The binder covered a surface of the leucine-responsive regulatory protein from Ruminobacter made up of an exposed β-strand edge, the neighbouring face of the sheet and an adjacent helix. The starting design was an 83-residue minibinder.

Target sequence: MDKNMDSVRGLDFGRGGRHVKAPDETDLKILSELRNNGRISNVDLSKKIGLSPTPCLERVRSLENSGYITGYTAKLNYSLLGQSVLFLVMVKFDRRVPGAVESFRSFVNGNSRIFGCMFITGAFDCVLKVRVGDVDEYSGFLRSELSAQPGIAEIQSSVVLDSIE

Starting binder: MERVRGEEGRAQVLEAIRRREPISAVARRNEDGEREYLLAARDEERDVQYENPFEDARSSLRVLLKAARGEPVDPADLDDEGD

In silico complex, binder last:
């Protein structure tokens, strides 16, 4: 007798809205395979998970539409593209400058050299991943773009020697 | 954290580079509000940061990259050449 529970919750699954349902075991296998190879064909994917191609594709579309899959991207060889140097950049804001974080978010979103931005706890407020071709490019970025942002108290730059994925 | 500059700061930054210990380039404002640039080596056990200041960001970053590539860093490299 759960009629009163539905009525008490008052949930309206509004027109045009979708309820995000939890992935089942098959959905989790699909997500795992796509995480490892986003270019796998639907036929090969369906074979790996034990479905025929049509229900497999329907599940993939459902995961995309539900937001479990937010996109697909390529891994790039940045050395071949002239962006062989990766900096990890720690940023501390002056807390007395209002709006510094909002201004910084806009700066990050508009800057093609910034490949990642994470706001963190601790001694620094933010970490950036910045790719450049050489030290002169980074020096210019640091002086003319990053340091020019309002409310930055300190910037600490480290060269990334290696990454383990 | 204690910050150490001068001859000791310079010597310890150079020693950290020679031992392939972590270093970083720092840009911040000093007490007079002027932007300063430096290389830093942190001694976590003593809670001390050794620093070698530069007048130019490019000079500090050049040394950082040179050290990261494993290229020899001479004491003269820690001087600001102004180029």
């Amino acid at each position: 007798m759960d009629k009163n529970m539905d009525s008490v919750r008052g949930l309206d699954f509004g027109r045009g809205g979708r309820h995000v349902k939890a992935p089942d075991e098959t959905d989790l296998k699909i997500l795992s395979e796509l995480r490892n190879n986003g270019r796998i064909s639907n036929v090969d994917l369906s074979k790996k998970i034990g479905l025929s191609p049509t229900p497999c594709l329907e599940r993939v579309r459902s995961l995309e539409n539900s937001g479990y899959i937010t996109g697909y991207t390529a891994k790039l060889n940045y050395s071949l593209l002239g962006q062989s140097v990766l900096f990890l950049v720690m940023v501390k804001f002056d807390r007395r400058v209002p709006g510094a974080v909002e201004s910084f978010r806009s700066f990050v979103n508009g800057n093609s050299r910034i490949f990642g931005c994470m706001f963190i706890t601790g001694a620094f407020d933010c970490v950036l991943k910045v790719r450049v071709g050489d030290v002169d490019e980074y020096s210019g970025f640091l002086r003319s773009e990053l340091s020019a942002q309002p409310g930055i108290a300190e910037i600490q730059s480290s060269v990334v020697l290696d990454s383990i994925e | 954290m204690e910050r150490v500059r001068g001859e000791e700061g310079r010597a310890q930054v150079l020693e950290a580079i020679r031992r392939r210990e972590p270093i970083s380039a720092v840009a911040r404002r000093n007490e007079d509000g002027e932007r300063e640039y430096l290389l830093a080596a942190r001694d976590e056990e003593r809670d001390v940061q050794y620093e070698n200041p530069f007048e130019d960001a490019r000079s500090s970053l050049r040394v950082l990259l040179k050290a990261a590539r494993g290229e020899p860093v001479d004491p003269a490299d820690l001087d600001d050449e102004g180029d």

At the outset, binder strand 2 paired with the target's edge strand through backbone hydrogen bonds, A25 to target S157 and A27 to target I155. Binder helix 2 lay across target V135, D136, Y138, S139 and V159. All structures and outcomes here were computed, and none was checked by experiment.

## Step 1: D79E

The D79E variant, built from the starting design, was predicted to bind about as well as its parent. Position 79 sat in binder helix 3, where neither side chain made lasting contact with the target. Lengthening an acid so far from the interface probably mattered little, and D79 stayed.

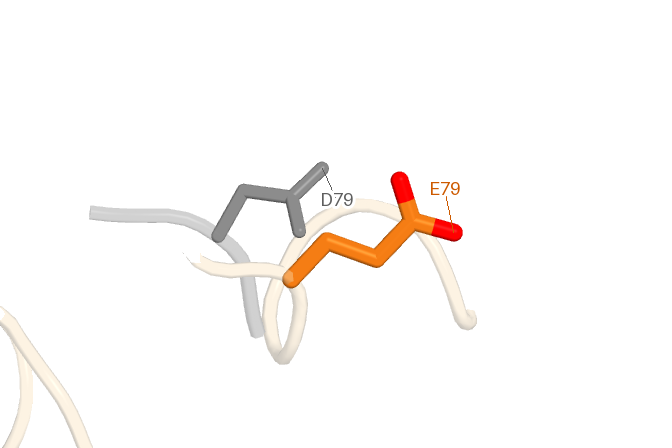
D79E, with no target residue near enough to draw; close-ups show the old side chain in gray, the new one in orange and target residues in blue. The close-ups each come from a single predicted structure, whose polar contacts are dashed; the text goes by what most predictions agree on, which may be fewer bonds.

## Step 2: S24L

With S24L, predicted binding deteriorated. Serine and leucine both rested against target Q156 from binder strand 2, so the extra bulk found no new partner. A greasy side chain may have been a poor match for that polar neighbour, and the mutation was dropped.

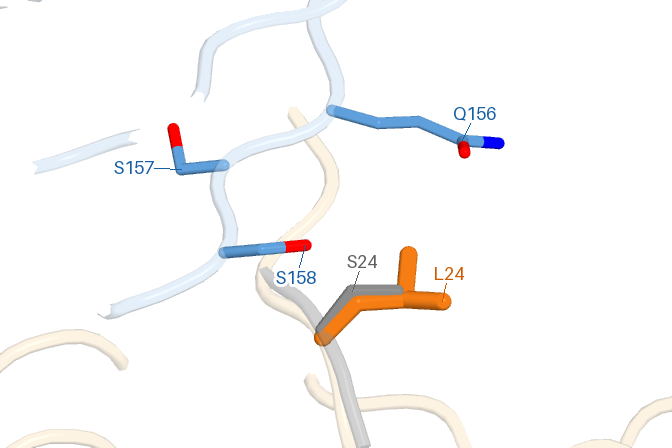
S24L beside target Q156, S157 and S158.

## Step 3: L65Y

The L65Y mutation in binder helix 2 increased the predicted affinity. Leucine had reached only target V159, whereas tyrosine also lay against V85 and V135. The broad ring apparently bridged these valines and covered more hydrophobic surface. This variant became the running best.

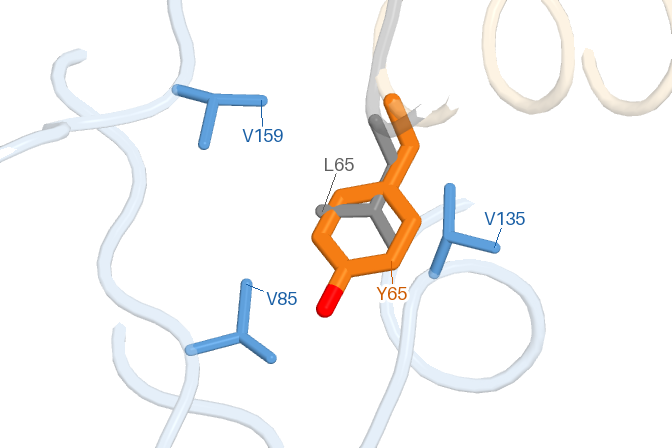
L65Y with target V85, V135 and V159.

## Step 4: A25L

Built from the running best, the A25L variant was modelled as the weaker binder. Leucine kept the backbone hydrogen bond to target S157 and added contact with target L142. Elsewhere, binder R28 formed a salt bridge with target E154, binder Y37 met L142, and binder L61 met target F87. These gains did not explain the decline, and the variant was set aside.

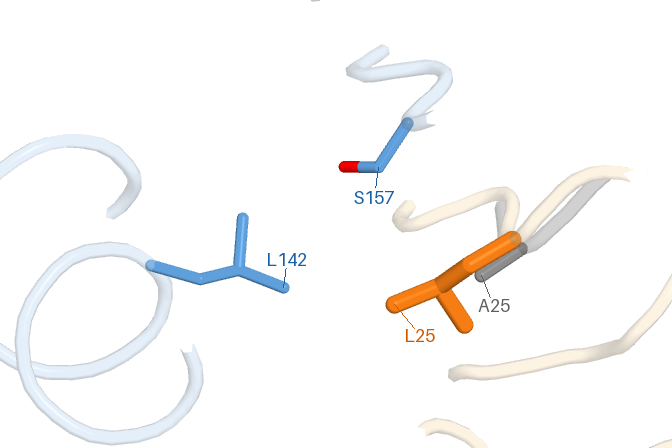
A25L near target L142 and S157.

## Step 5: S24T/A25L/R35W

For S24T/A25L/R35W, computed binding improved. On binder strand 3, W35 kept the arginine's contact with target S147, including a hydrogen bond to its backbone, and extended over target I152, A153 and I155. An indole suits such a site because it combines a hydrogen-bond donor with a large nonpolar face. T24 only grazed target Q156, S157 and S158, while L25 maintained the strand pairing.

The new contacts of binder R28, Y37 and L61 from step 4 reappeared, although R28 lay less snugly against target E154 and binder R58 lost a hydrogen bond with target S139. Tryptophan was a plausible contributor, since A25L alone had hurt, but its effect was never separated from that of S24T. All three mutations entered the running best.

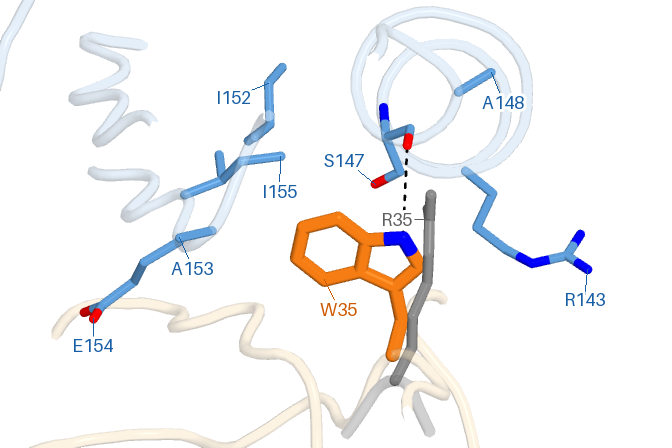
R35W among target residues including S147, I152, A153 and I155.

## Step 6: L25Y

The L25Y mutation sharply decreased the predicted affinity. Tyrosine retained the backbone bond to target S157 and touched target L142, but binder Y37 lost its own contact with L142, and binder W35 lost its hydrogen bond to target S147. The ring may have crowded this space and displaced strand 3. L25 stayed.

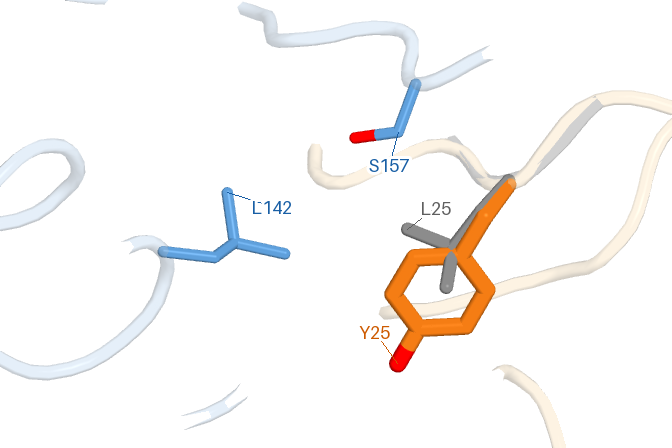
L25Y beside target L142 and S157.

## Step 7: R3Q/L25R/A57L

The R3Q/L25R/A57L variant was predicted to be a far weaker binder and was discarded. It could not be placed reliably on the target, so its contacts were unknown. Previously, binder R3 had brushed target E154, L25 had paired with target S157, and A57 had sat against target R143. Putting a charge near target L142 could have been costly, as could enlarging residue 57, but the combination left the cause open.

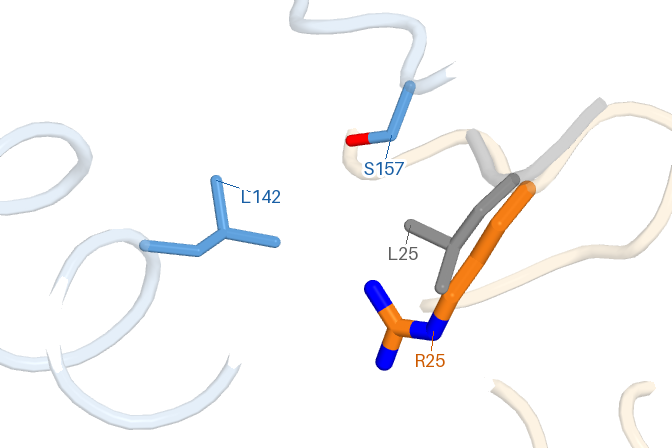
L25R with target L142 and S157.

## Step 8: L64H

With L64H, modelled binding deteriorated greatly. Leucine on binder helix 2 had rested against target V159, while histidine held no consistent contact with the target. The polar imidazole seemed a poor replacement for an aliphatic group against valine, and L64 was retained.

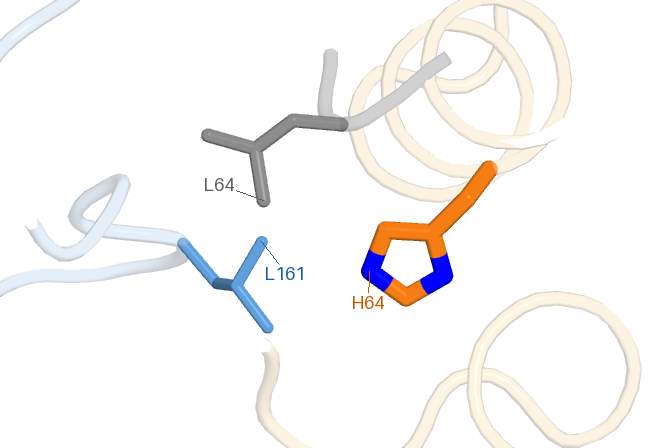
L64H near target L161, with the old binder laid onto the new pose.

## Step 9: R58V

The R58V mutation lowered the predicted affinity. Arginine had reached from binder helix 2 to form a salt bridge with target D136. The short, uncharged valine only skimmed D136 and S139, so losing the charge pair was the likely cost. R58 stayed.

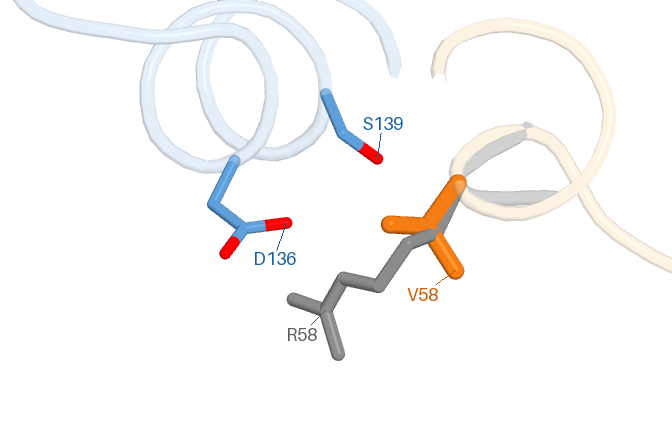
R58V opposite target D136 and S139.

## Step 10: L64N

Built from the running best, the L64N variant was computed to bind far more weakly and was rejected. Its position on the target was uncertain, leaving no dependable counterpart to leucine's contact with target V159. Together with step 8, this suggested that the site needed a nonpolar side chain.

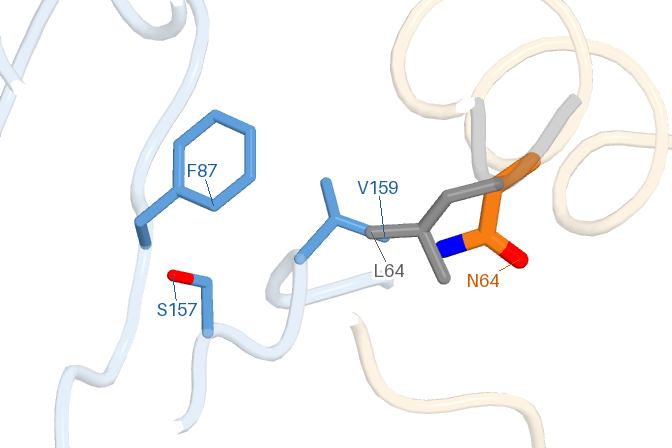
L64N with target F87, S157 and V159.

## Step 11: W35H/Q49K/Y65I

For W35H/Q49K/Y65I, predicted binding fell steeply, and no trustworthy arrangement of the complex emerged. The variant shrank both W35, which had covered target S147, I152, A153 and I155, and Y65, which had spanned target V85, V135 and V159. Q49, on binder strand 4, had only grazed target Q156. Losing the large rings was a reasonable explanation, though the blame could not be divided. The running best was unchanged.

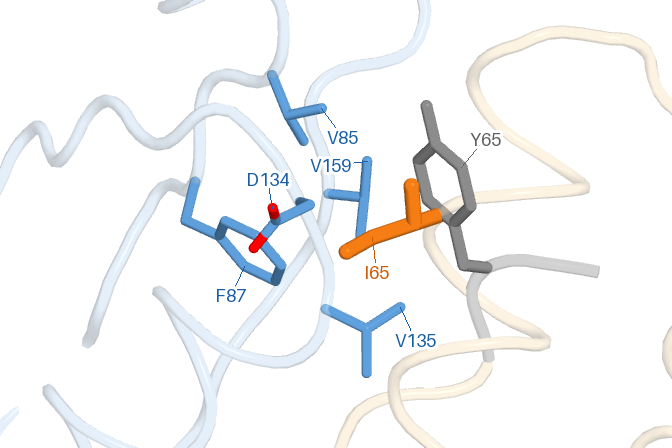
Y65I near target residues including V85, V135 and V159.

## Step 12: R3H/L61E/R62Y

The R3H/L61E/R62Y combination greatly reduced the expected affinity and left the binding mode unresolved. Binder R3 had been marginal at target E154, and binder R62 had lacked a regular partner. L61, however, had lain against target F87, Y138 and S139. A carboxylate beside those aromatic rings, near acidic target D136, may have been unfavourable, although it was not tested alone. None of these mutations was kept.

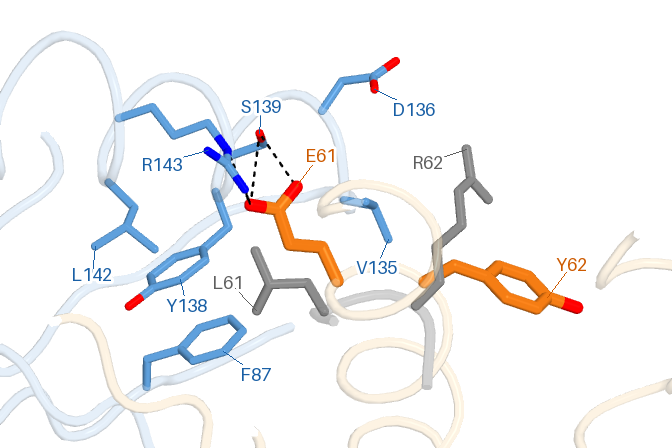
L61E and R62Y facing target residues including F87, D136, Y138 and S139.

## Step 13: T24Y/A27H/R58N

The T24Y/A27H/R58N variant was modelled as a much weaker binder and was dropped. Y24 leaned on target Q156, H27 added contact with target L142 while keeping its backbone bond to I155, and binder R28 settled against target E154. N58 traded the salt bridge with target D136 for a hydrogen bond to S139.

As in step 6, binder W35 lost its bond to target S147 and binder Y37 left L142. Crowding by H27 and the missing charge pair could both have contributed.

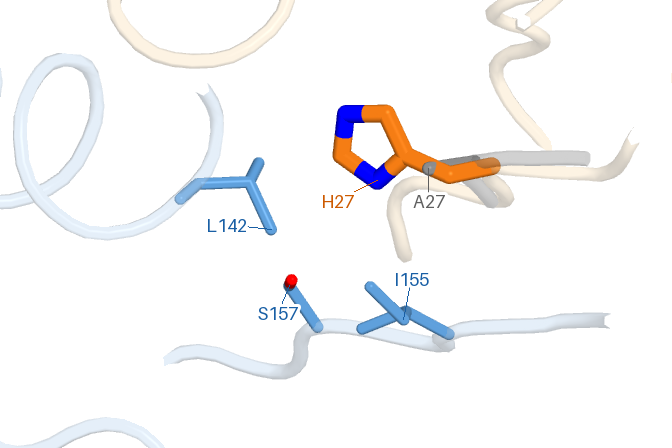
A27H beside target L142, I155 and S157.

## Step 14: L61A

With L61A, predicted binding improved. Alanine gave up leucine's contacts with target F87 and Y138 and only brushed V135 and S139, while binder L25 gained contact with target L142. Trimming helix 2 here may have let the surrounding interface settle more closely. This variant became the running best.

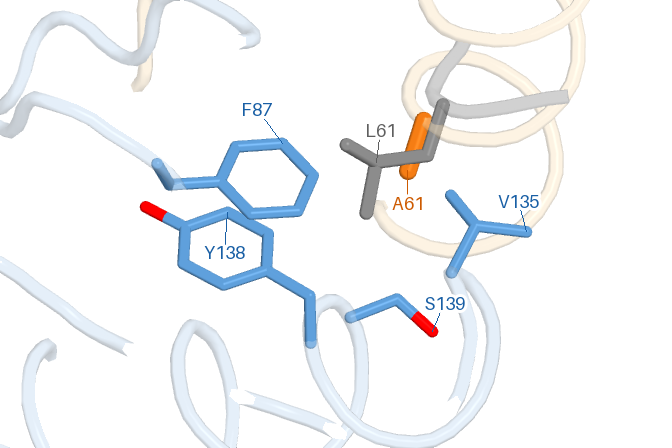
L61A with target F87, V135, Y138 and S139.

## Step 15: E2R/L14R/L64H

The E2R/L14R/L64H combination caused a large drop in predicted affinity, and the complex could not be modelled with confidence. Binder E2, on strand 1, and L14, on helix 1, had made no persistent target contact, whereas L64 had met target V159. L64H had been very damaging alone and might have sufficed here, though L14R could also have disturbed the binder's fold. The variant was discarded.

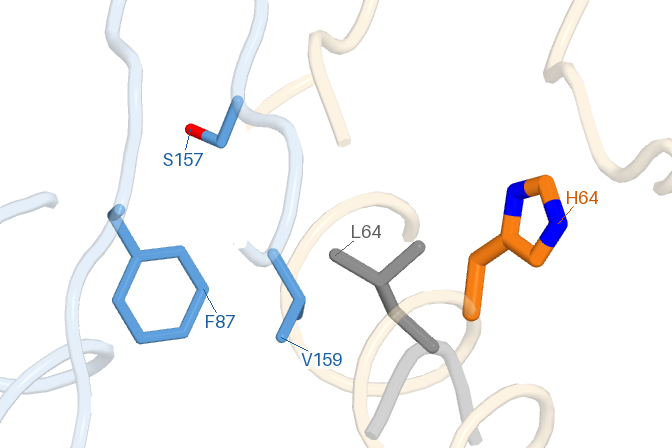
L64H near target F87, S157 and V159, with the variant laid onto the earlier design's pose.

## What the predictions favoured

The best design overall came from step 14 and carried S24T/A25L/R35W/L61A/L65Y. It was predicted to bind far better than the start, with a confidently modelled interface.

Final binder: MERVRGEEGRAQVLEAIRRREPITLVARRNEDGEWEYLLAARDEERDVQYENPFEDARSSARVLYKAARGEPVDPADLDDEGD

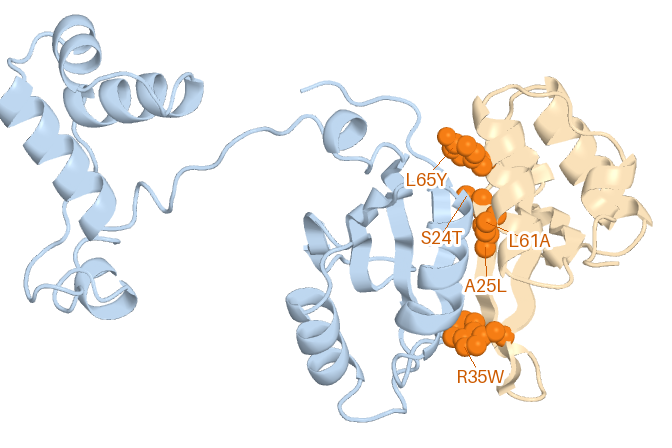
The final complex, with the target in pale blue, the binder in pale orange and side chains that differ from the start as orange spheres.

The predictions favoured a paired strand flanked by hydrophobic contacts. Binder L25 and A27 supplied backbone bonds to target S157 and I155, with binder V26 against target E154 and Q156. On one side, binder W35 covered target S147, I152, A153 and I155, and binder Y37 shared target L142 with L25. On the other, an aromatic at binder position 65 spanned target V85, V135 and V159, while nonpolar L64 and A68 also met V159. Arginines matched the target's acids, with R28 at E154 and both R58 and R62 at D136.

Small side chains were preferred at binder position 61 and, less certainly, at 24 and 27. The changes to avoid were polar residues at 64, loss of the positive charge at 58, and rings on strand 2 that pointed toward target L142. Even leucine at 25 was favoured only in combination with other mutations.